The binder covers a surface made mostly of loops, with a short stretch of strand among them, on a bacterial pyridoxamine 5'-phosphate oxidase N-terminal domain-containing protein. This surface mixes hydrophobic side chains and prolines with histidines and acidic residues.

The target sequence is: MVTWKDFAAAAPALAEAGRSLLNQFGVGLAFLATVRKDGAPRLHPVCPVLANDRLFVLITPASPKLHDLQRDGRYALQTFPQPKPGSDEFYLAGKAFLVDEAPARAAVLREAKHMADASEIAFELWIDRVMHTRWENVLTPQMRSLHQTWRAPGGADRASRA

The starting design, a minibinder of 92 residues, is: GLTPEDADRRFEEAKRRAEEEGINPLAAALFFVKRVRKRTSDEEVVRRALELGVREARKNHPELPPNILRAAFAAQNPDVDLELLEEVIAED

Here is the predicted structure of the unmutated complex.
């Protein structure tokens, strides 16, 4: 899996679609799925922060999602559709990693200044797979979905940094 | 502590600062509610902050349906009273 920066370099048109869809309502907004202690899914809206080709979520310390991500960083992120037929969708999944170095954390909070407070915990979302859903022939009998998928190459894992 | 009138005054100040800094009005509304809720748990003050935030969000984004507004406020305030939030959205 890769950072957003490496994803954007590998698939620039797909990354541009994702940037637009994650922020289509004027703020970052998506559903985040995490893994509970018992392995069950948790789903909740979040405001992802995309800044300087890095993708983050900021989690309040009181949120159960904090413990989920600290224990098991697997996540999925799905955009909300526009309130219209044939609205594009953007999906991504991978692993979240804590941003725990003080200078790095400070930089993330500065980039998210109007959407975060100093008590929040930042995780960087690394990407294993992406899907962009588009629609053709909207509002006709021939209406159909089109899916463009992307998968990170096996050699760009976070584990390769050990 | 904070009163509903204090929330009104603080909201107008937050709007002026957001405009001066070029901050998206929806983001400013979401963050204002978060900041008020850090200062108080008083139901009337929290309700007033939500009313101000939802009104401003709708003014600047009239196309957003109620479920997206709820998701945005819930995303920034994950422990907010959802019944109160639904009432405020419904009454605006």
């Amino acid at each position: 899996m890769v950072t957003w920066k490496d994803f954007a370099a590998a698939a620039p048109a797909l990354a541009e679609a994702g940037r637009s869809l994650l922020n289509q309502f004027g703020v970052g907004l998506a559903f985040l799925a995490t893994v509970r202690k018992d392995g069950a899914p948790r789903l909740h809206p979040v405001c992802p922060v995309l800044a300087n080709d890095r993708l983050f979520v900021l989690i309040t310390p009181a949120s159960p999602k904090l413990h989920d991500l600290q224990r098991d960083g697997r996540y999925a992120l799905q955009t909300f559709p526009q309130p219209k037929p044939g609205s594009d969708e953007f999906y991504l999944a991978g692993k979240a990693f804590l941003v725990d170095e003080a200078p790095a954390r400070a930089a993330v909070l500065r980039e998210a200044k109007h959407m975060a407070d100093a008590s929040e915990i930042a995780f960087e979302l690394w990407i294993d797979r992406v899907m962009h859903t588009r629609w053709e022939n909207v509002l006709t009998p021939q209406m159909r979905s089109l899916h463009q998928t992307w998968r990170a190459p096996g050699g760009a894992d976070r584990a390769s940094r050990a | 502590g904070l009163t509903p009138e204090d929330a009104d005054r603080r909201f107008e100040e937050a709007k002026r600062r957001a405009e001066e800094e070029g901050i998206n009005p929806l983001a400013a509304a979401l963050f204002f509610v978060k900041r008020v809720r850090k200062r108080t748990s008083d139901e009337e003050v929290v309700r007033r902050a939500l009313e101000l935030g939802v009104r401003e969000a709708r003014k600047n984004h009239p196309e957003l349906p109620p479920n997206i507004l709820r998701a945005a406020f819930a995303a920034q305030n994950p422990d907010v009273d959802l019944e109160l939030l639904e009432e405020v959205i419904a009454e605006d």

Every structure here is a prediction, and each binding outcome is computed from the modelled interface rather than measured.

At the start, the binder's helix 4 lies across the target's Phe25, Leu29 and Phe80 and the strand residues Pro45 and Val46. Helix 2 meets the target's Val27, His114 and Met115, and its lysines pair with the target's Asp117 and Glu120. Each variant is made from the parent, the best design so far, and compared with it.

What happens when N67Y puts an aromatic ring in place of a small amide in the binder's helix 4?

Result: Predicted binding is much stronger. Asn67 has no steady contact with the target, whereas Tyr67 rests against the target's Pro83 and hydrogen bonds to the backbone of Pro81. Tyrosine probably suits this loop because its ring can cover a proline while its hydroxyl can reach a backbone group. Elsewhere, the binder's Ile68 picks up the target's Leu29, and Phe31 and Lys38 reach the target's Asp117 and Ser119, respectively, although the binder's Gln76 loses a hydrogen bond to the target's Met115 backbone. This variant becomes the parent.

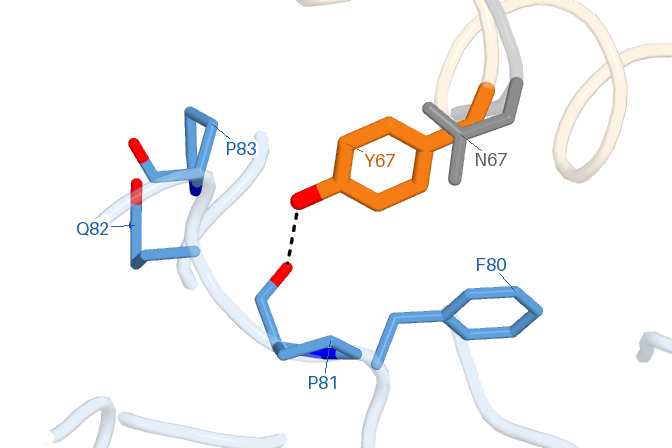
N67Y beside the target's Phe80, Pro81, Gln82 and Pro83, with the old side chain in gray, the new one in orange and target residues in blue. Here and below, any dashes link polar atoms that lie close in one sampled model; the text counts only contacts that most of the models share.

How does the binder respond to L64Y, in the loop before helix 4, together with A75S in the helix itself?

Result: The pair brings a large predicted loss. Tyr64 keeps the leucine's contact with the target's Phe25 and adds a hydrogen bond to its backbone, while Ser75 touches the target's Pro45 and Val46 just as alanine does. However, the binder's Asn24 loses its hydrogen bond to the target's Gly26, and Phe31 loses the target's Ala116 and Asp117. A hydroxyl may be unwelcome against the nonpolar strand residues, but the two mutations cannot be judged separately. Neither is kept.

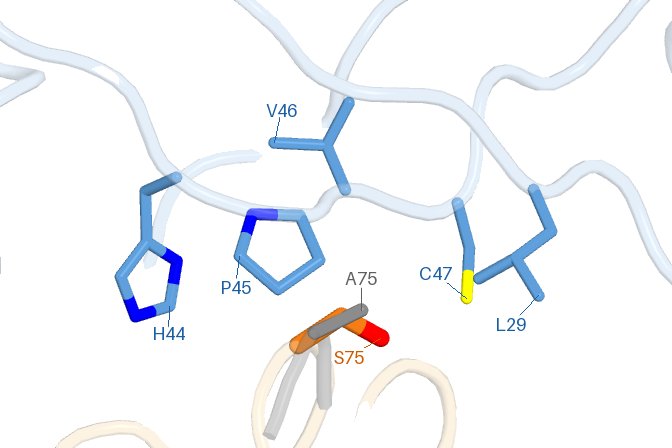
A75S with the target's Leu29, His44, Pro45, Val46 and Cys47.

What follows when A72F and A74W turn two alanines of helix 4 into aromatic residues?

Result: Predicted binding is improved. Ala72 only grazes the target's Leu29, but Phe72 spreads over Phe25, Val27, Leu29 and Cys47, a hydrophobic patch. Ala74 hardly reaches the target's His44, whereas Trp74 hydrogen bonds to it and lies against both His44 and Pro45. The binder's Pro78 also gains His44, while Ala71 lets go of Pro45. Both larger side chains seem to cover surface that the alanines leave open, so the credit belongs to the pair. Both are carried into the new parent, alongside Tyr67.

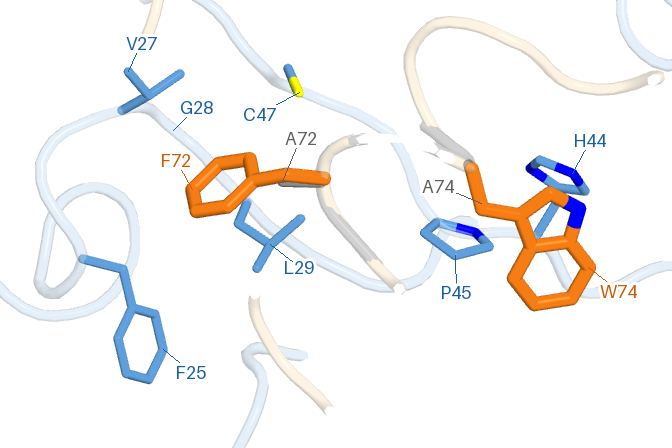
A72F and A74W with the target's Phe25, Val27, Gly28, Leu29, His44, Pro45 and Cys47.

Does R58K, an exchange of positive side chains in the binder's helix 3, make a difference?

Result: Predicted binding is essentially unchanged. Neither arginine nor lysine makes a steady target contact here, and the charge is preserved, which probably explains the indifference. The binder's Lys38 gains some contact with the target's Asp117, to no evident benefit. The parent keeps Arg58.

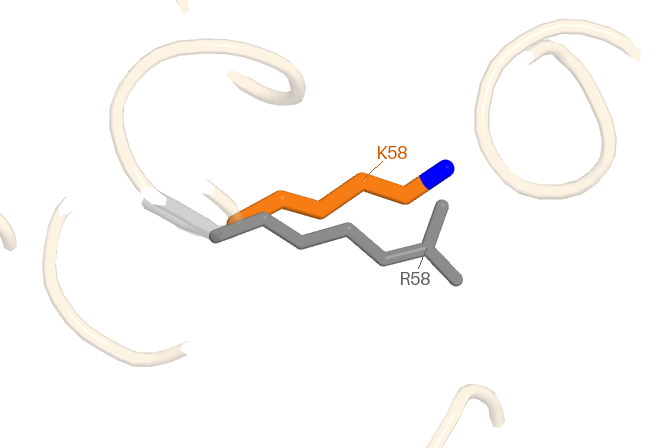
R58K, with no target residue close enough to be drawn.

What does A75K do, placing a long, positively charged side chain in helix 4?

Result: This variant is far less likely to bind, by the model. Lys75 retains the alanine's contacts with the target's Pro45 and Val46, extends to Cys47 and hydrogen bonds to the Met115 backbone. Yet other contacts are reshuffled. The binder's Asn24, Leu26 and Phe31 lose the target's Gly26, Val27 and His114, respectively, while new contacts form with the target's His114, Met115 and Asp117. The likely reading is that making room for lysine shifts the binder into a poorer fit, and the mutation is dropped.

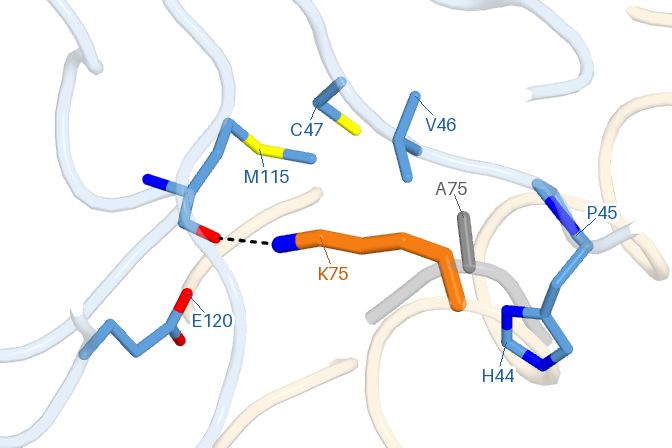
A75K with the target's His44, Pro45, Val46, Cys47, Met115 and Glu120.

And how does a negative charge fare at the same position, in A75E?

Result: Predicted binding is sharply reduced. Glu75 adds the target's Cys47 to the contacts with Pro45 and Val46, but its carboxylate finds no charged partner. The binder's Gln76 loses Cys47 and Pro78 loses the target's His44, although Ala71 regains the target's Pro45 and Gln76 its bond to the Met115 backbone. Since both charges do badly, the trouble is probably bulk or the burial of a polar group, whatever its sign. Ala75 stays.

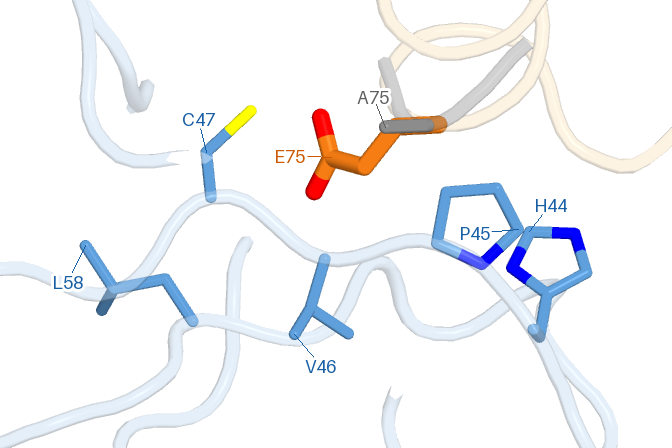
A75E with the target's His44, Pro45, Val46, Cys47 and Leu58.

What is the effect of F72L, which trades a ring in helix 4 for a smaller, branched hydrophobic side chain?

Result: The model shows no clear gain or loss in binding. Leu72 holds the target's Leu29 but gives up the phenylalanine's contacts with Phe25, Val27 and Cys47. The binder's Pro78 loses the target's His44, while Leu26 and Lys38 gain contact with the target's Gly26 and Asp117. The ring's full reach therefore seems dispensable. With no advantage to leucine, the parent retains Phe72.

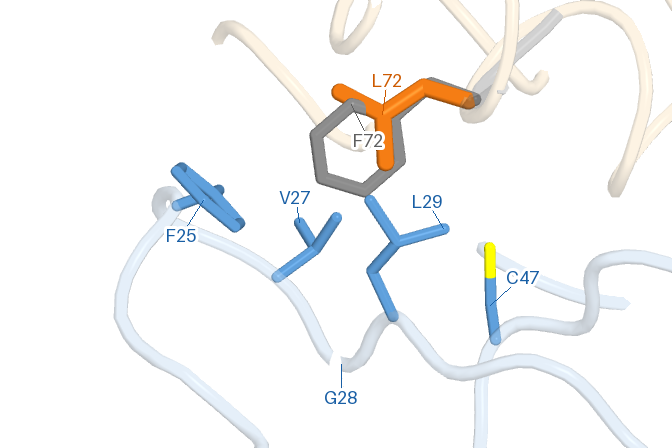
F72L with the target's Phe25, Val27, Gly28, Leu29 and Cys47.

How do two conservative mutations, L26M in helix 2 and I68V in helix 4, work out together?

Result: Predicted binding is weaker. Met26 touches the target's Val27 as leucine does. Val68, a carbon shorter than isoleucine, keeps the target's Phe25 but no longer reaches Leu29 or Phe80, and the binder's Pro78 parts from the target's His44. Thinner hydrophobic packing at position 68 is a plausible cause, although a contribution from Met26 cannot be excluded. The parent is left as it is.

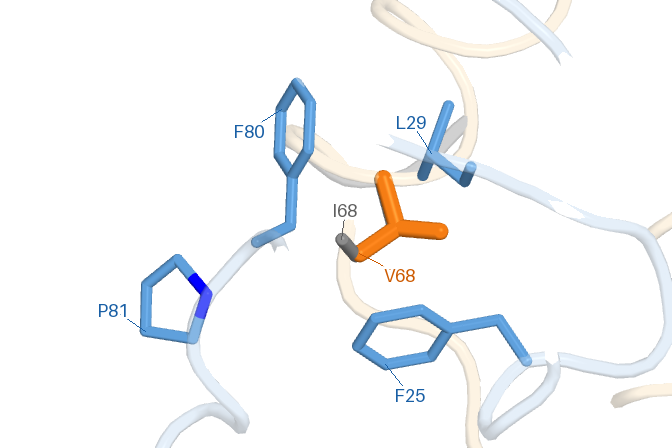
I68V with the target's Phe25, Leu29, Phe80 and Pro81.

What about A75L, which enlarges this helix 4 side chain while keeping it nonpolar?

Result: A large predicted loss follows. The model cannot place this variant on the target with confidence, so there are no reliable contacts to compare with those of Ala75 against the target's Pro45 and Val46. Because leucine carries no charge, the outcome suggests, together with lysine and glutamate, that space is tight where the helix crosses the strand. Alanine is retained.

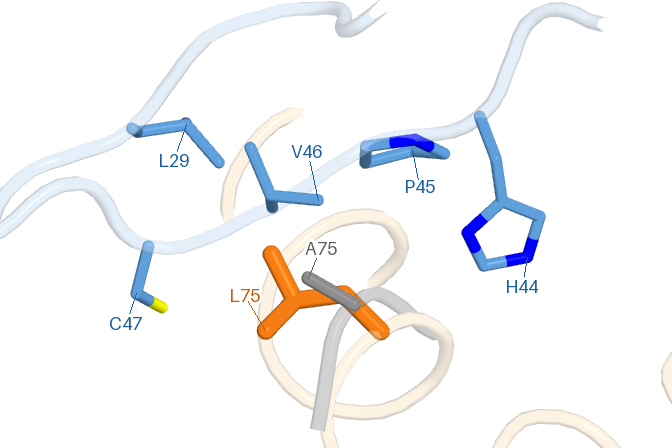
A75L with the target's Leu29, His44, Pro45, Val46 and Cys47.

One position along, what comes of replacing a polar amide with a ring in Q76F?

Result: The variant is less likely to bind, by the model. Gln76 contacts the target's Cys47, and Phe76 touches both Cys47 and Met115, while the binder's Pro78 loses the target's His44. These contacts do not readily explain the decline, since that same loss is harmless with F72L. Perhaps a flexible, polar side chain sits more easily beside the target's backbone than a rigid ring. The parent keeps Gln76.

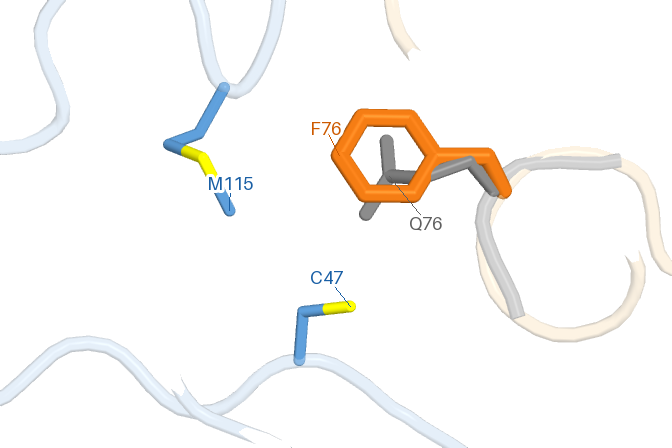
Q76F with the target's Cys47 and Met115.

Where do R35Q in helix 2 and E83D in helix 5 take the design?

Result: Predicted binding stays about level. Arg35 has no steady target contact, and Gln35 forms a hydrogen bond to the target's Asp117. Position 83 makes no lasting contact as either glutamate or aspartate. The new bond may be worth little because water competes for such polar groups, or the lost positive charge may offset it. Neither mutation is carried forward.

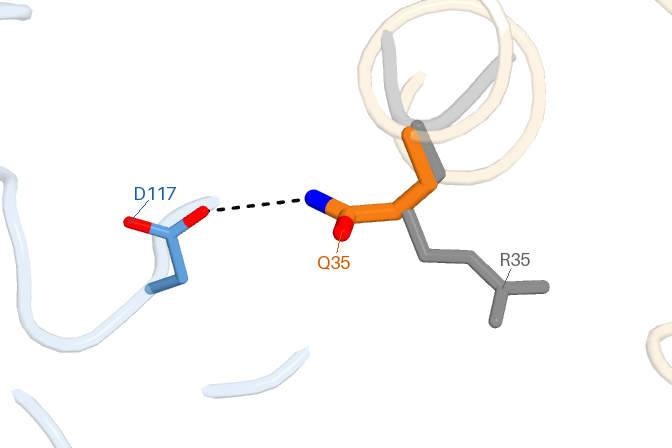
R35Q with the target's Asp117.

Does it matter if H61Y swaps one ring for another in the binder's loop after helix 3?

Result: There is no appreciable change in predicted binding. Histidine and tyrosine both merely brush the target's Phe25 and Gly26, and the only addition is a contact between the binder's Lys38 and the target's Asp117. The position appears too peripheral for the larger ring to count, and His61 remains.

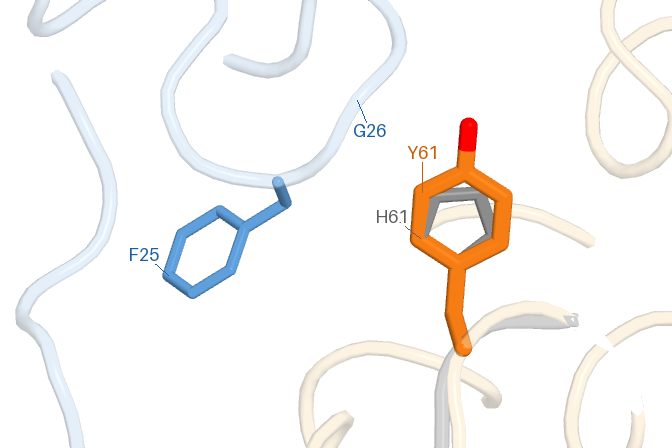
H61Y with the target's Phe25 and Gly26.

How does the interface take K34Y, an aromatic residue in place of a lysine in helix 2?

Result: Predicted binding is much weaker. Lys34 forms a salt bridge with the target's Glu120 and a hydrogen bond to the Met115 backbone. Tyr34 makes neither and instead leans on the target's Thr60 and Asp117. The binder's Gln76 also loses the target's Cys47, and Pro78 loses the target's His44 and Thr60. This acidic loop seems to need the lysine's charged tip, and the ring may also crowd the end of helix 4. Lys34 is kept.

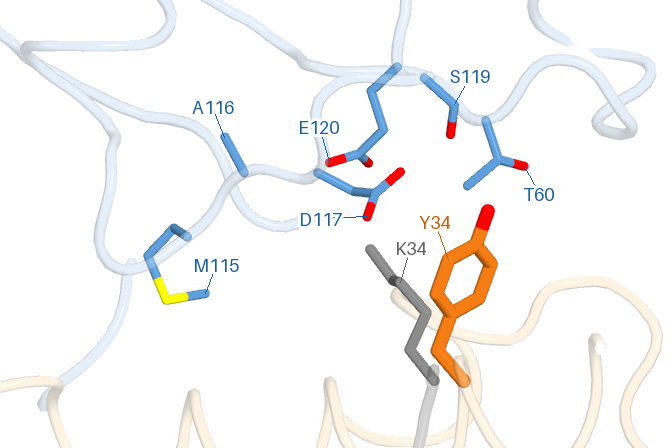
K34Y with the target's Thr60, Met115, Ala116, Asp117, Ser119 and Glu120.

What happens with F72M, which offers a flexible hydrophobic chain in helix 4?

Result: By the model, the variant is about as likely to bind as the parent. Met72 covers the target's Phe25, Val27 and Leu29, missing only Cys47 from the phenylalanine's footprint. The binder's Pro78 loses the target's His44, while small gains appear at the target's Gly26, Val27 and Pro45. As with leucine, a moderately sized nonpolar side chain seems sufficient. Phe72 stays in the parent.

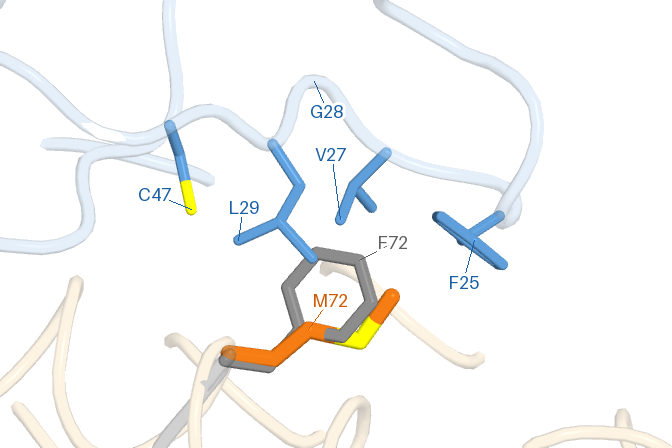
F72M with the target's Phe25, Val27, Gly28, Leu29 and Cys47.

And what if F72W puts a larger ring system at that position?

Result: The predicted loss is large. Trp72 touches the target's Phe25, Val27 and Leu29 and loses Cys47, just as methionine does, so its own contacts do not account for the outcome. However, the binder's Tyr67 comes away from the target's Pro83, and Pro78 from His44. The bulky, rigid indole may keep helix 4 from seating properly. The mutation is not adopted.

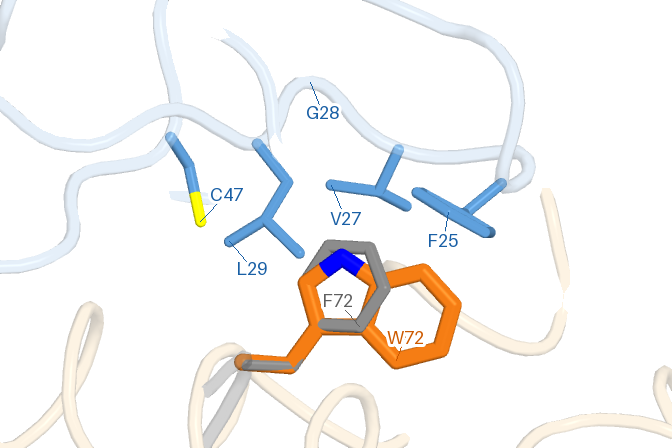
F72W with the target's Phe25, Val27, Gly28, Leu29 and Cys47.

How does F72W behave when combined with N24L, in the binder's loop before helix 2?

Result: Predicted binding is greatly reduced relative to the parent. Asn24 hydrogen bonds to the backbone of the target's Gly26, whereas Leu24 cannot make that side-chain bond and only skims the glycine. Trp72 again meets the target's Phe25, Val27 and Leu29 without Cys47. Since F72W alone causes a large drop, the cost of N24L is unknown; it evidently provides no rescue. Both mutations are discarded.

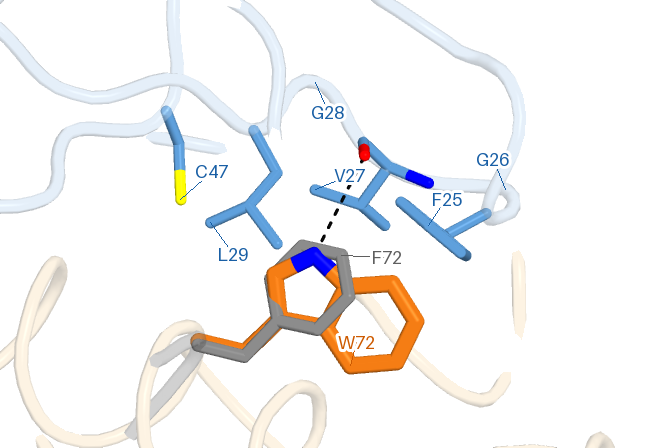
F72W in the variant that also carries N24L, with the target's Phe25, Gly26, Val27, Gly28, Leu29 and Cys47.

The best design overall carries N67Y, A72F and A74W. Its predicted binding is much stronger than that of the starting design, and its interface is modelled with confidence.

Its sequence is: GLTPEDADRRFEEAKRRAEEEGINPLAAALFFVKRVRKRTSDEEVVRRALELGVREARKNHPELPPYILRAFFWAQNPDVDLELLEEVIAED

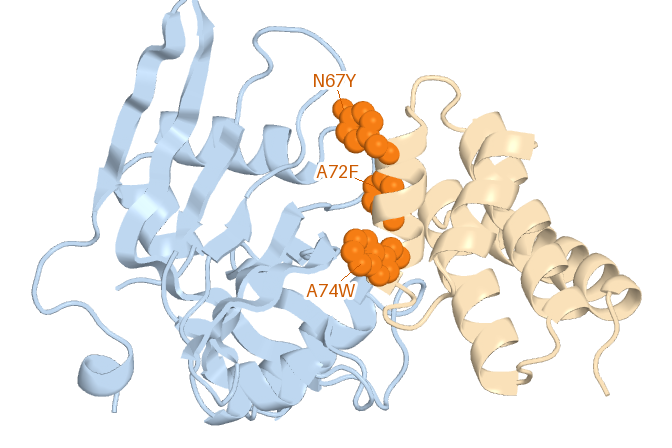
The whole final complex, with the target in pale blue, the binder in pale orange and the side chains that differ from the start as orange spheres.

For this target, the predictions favor a helix 4 with large side chains where there is open surface and a small one where it crosses the strand. Tyrosine at binder position 67, the clearest single gain, covers the target's Phe80 and Pro83 and bonds to the Pro81 backbone. Tryptophan at 74 engages the target's His44 and Pro45, although it is only tested together with Phe72. The target's hydrophobic patch around Leu29 accepts phenylalanine, leucine or methionine at 72 and appears to prefer isoleucine to valine at 68. Alanine at 75 and glutamine at 76 do better than the replacements tried.

Across the rest of the interface, the predictions favor lysine at binder position 34, paired with the target's Glu120 and Met115 backbone. The best design also retains Lys38 against the target's Asp117, Phe31 against His114 and Met115, and Asn24 at the Gly26 backbone, though none of these is tested alone. The choices to avoid, by the model, are larger or charged residues at 75, tryptophan at 72, phenylalanine at 76 and tyrosine at 34, even where they offer new contacts.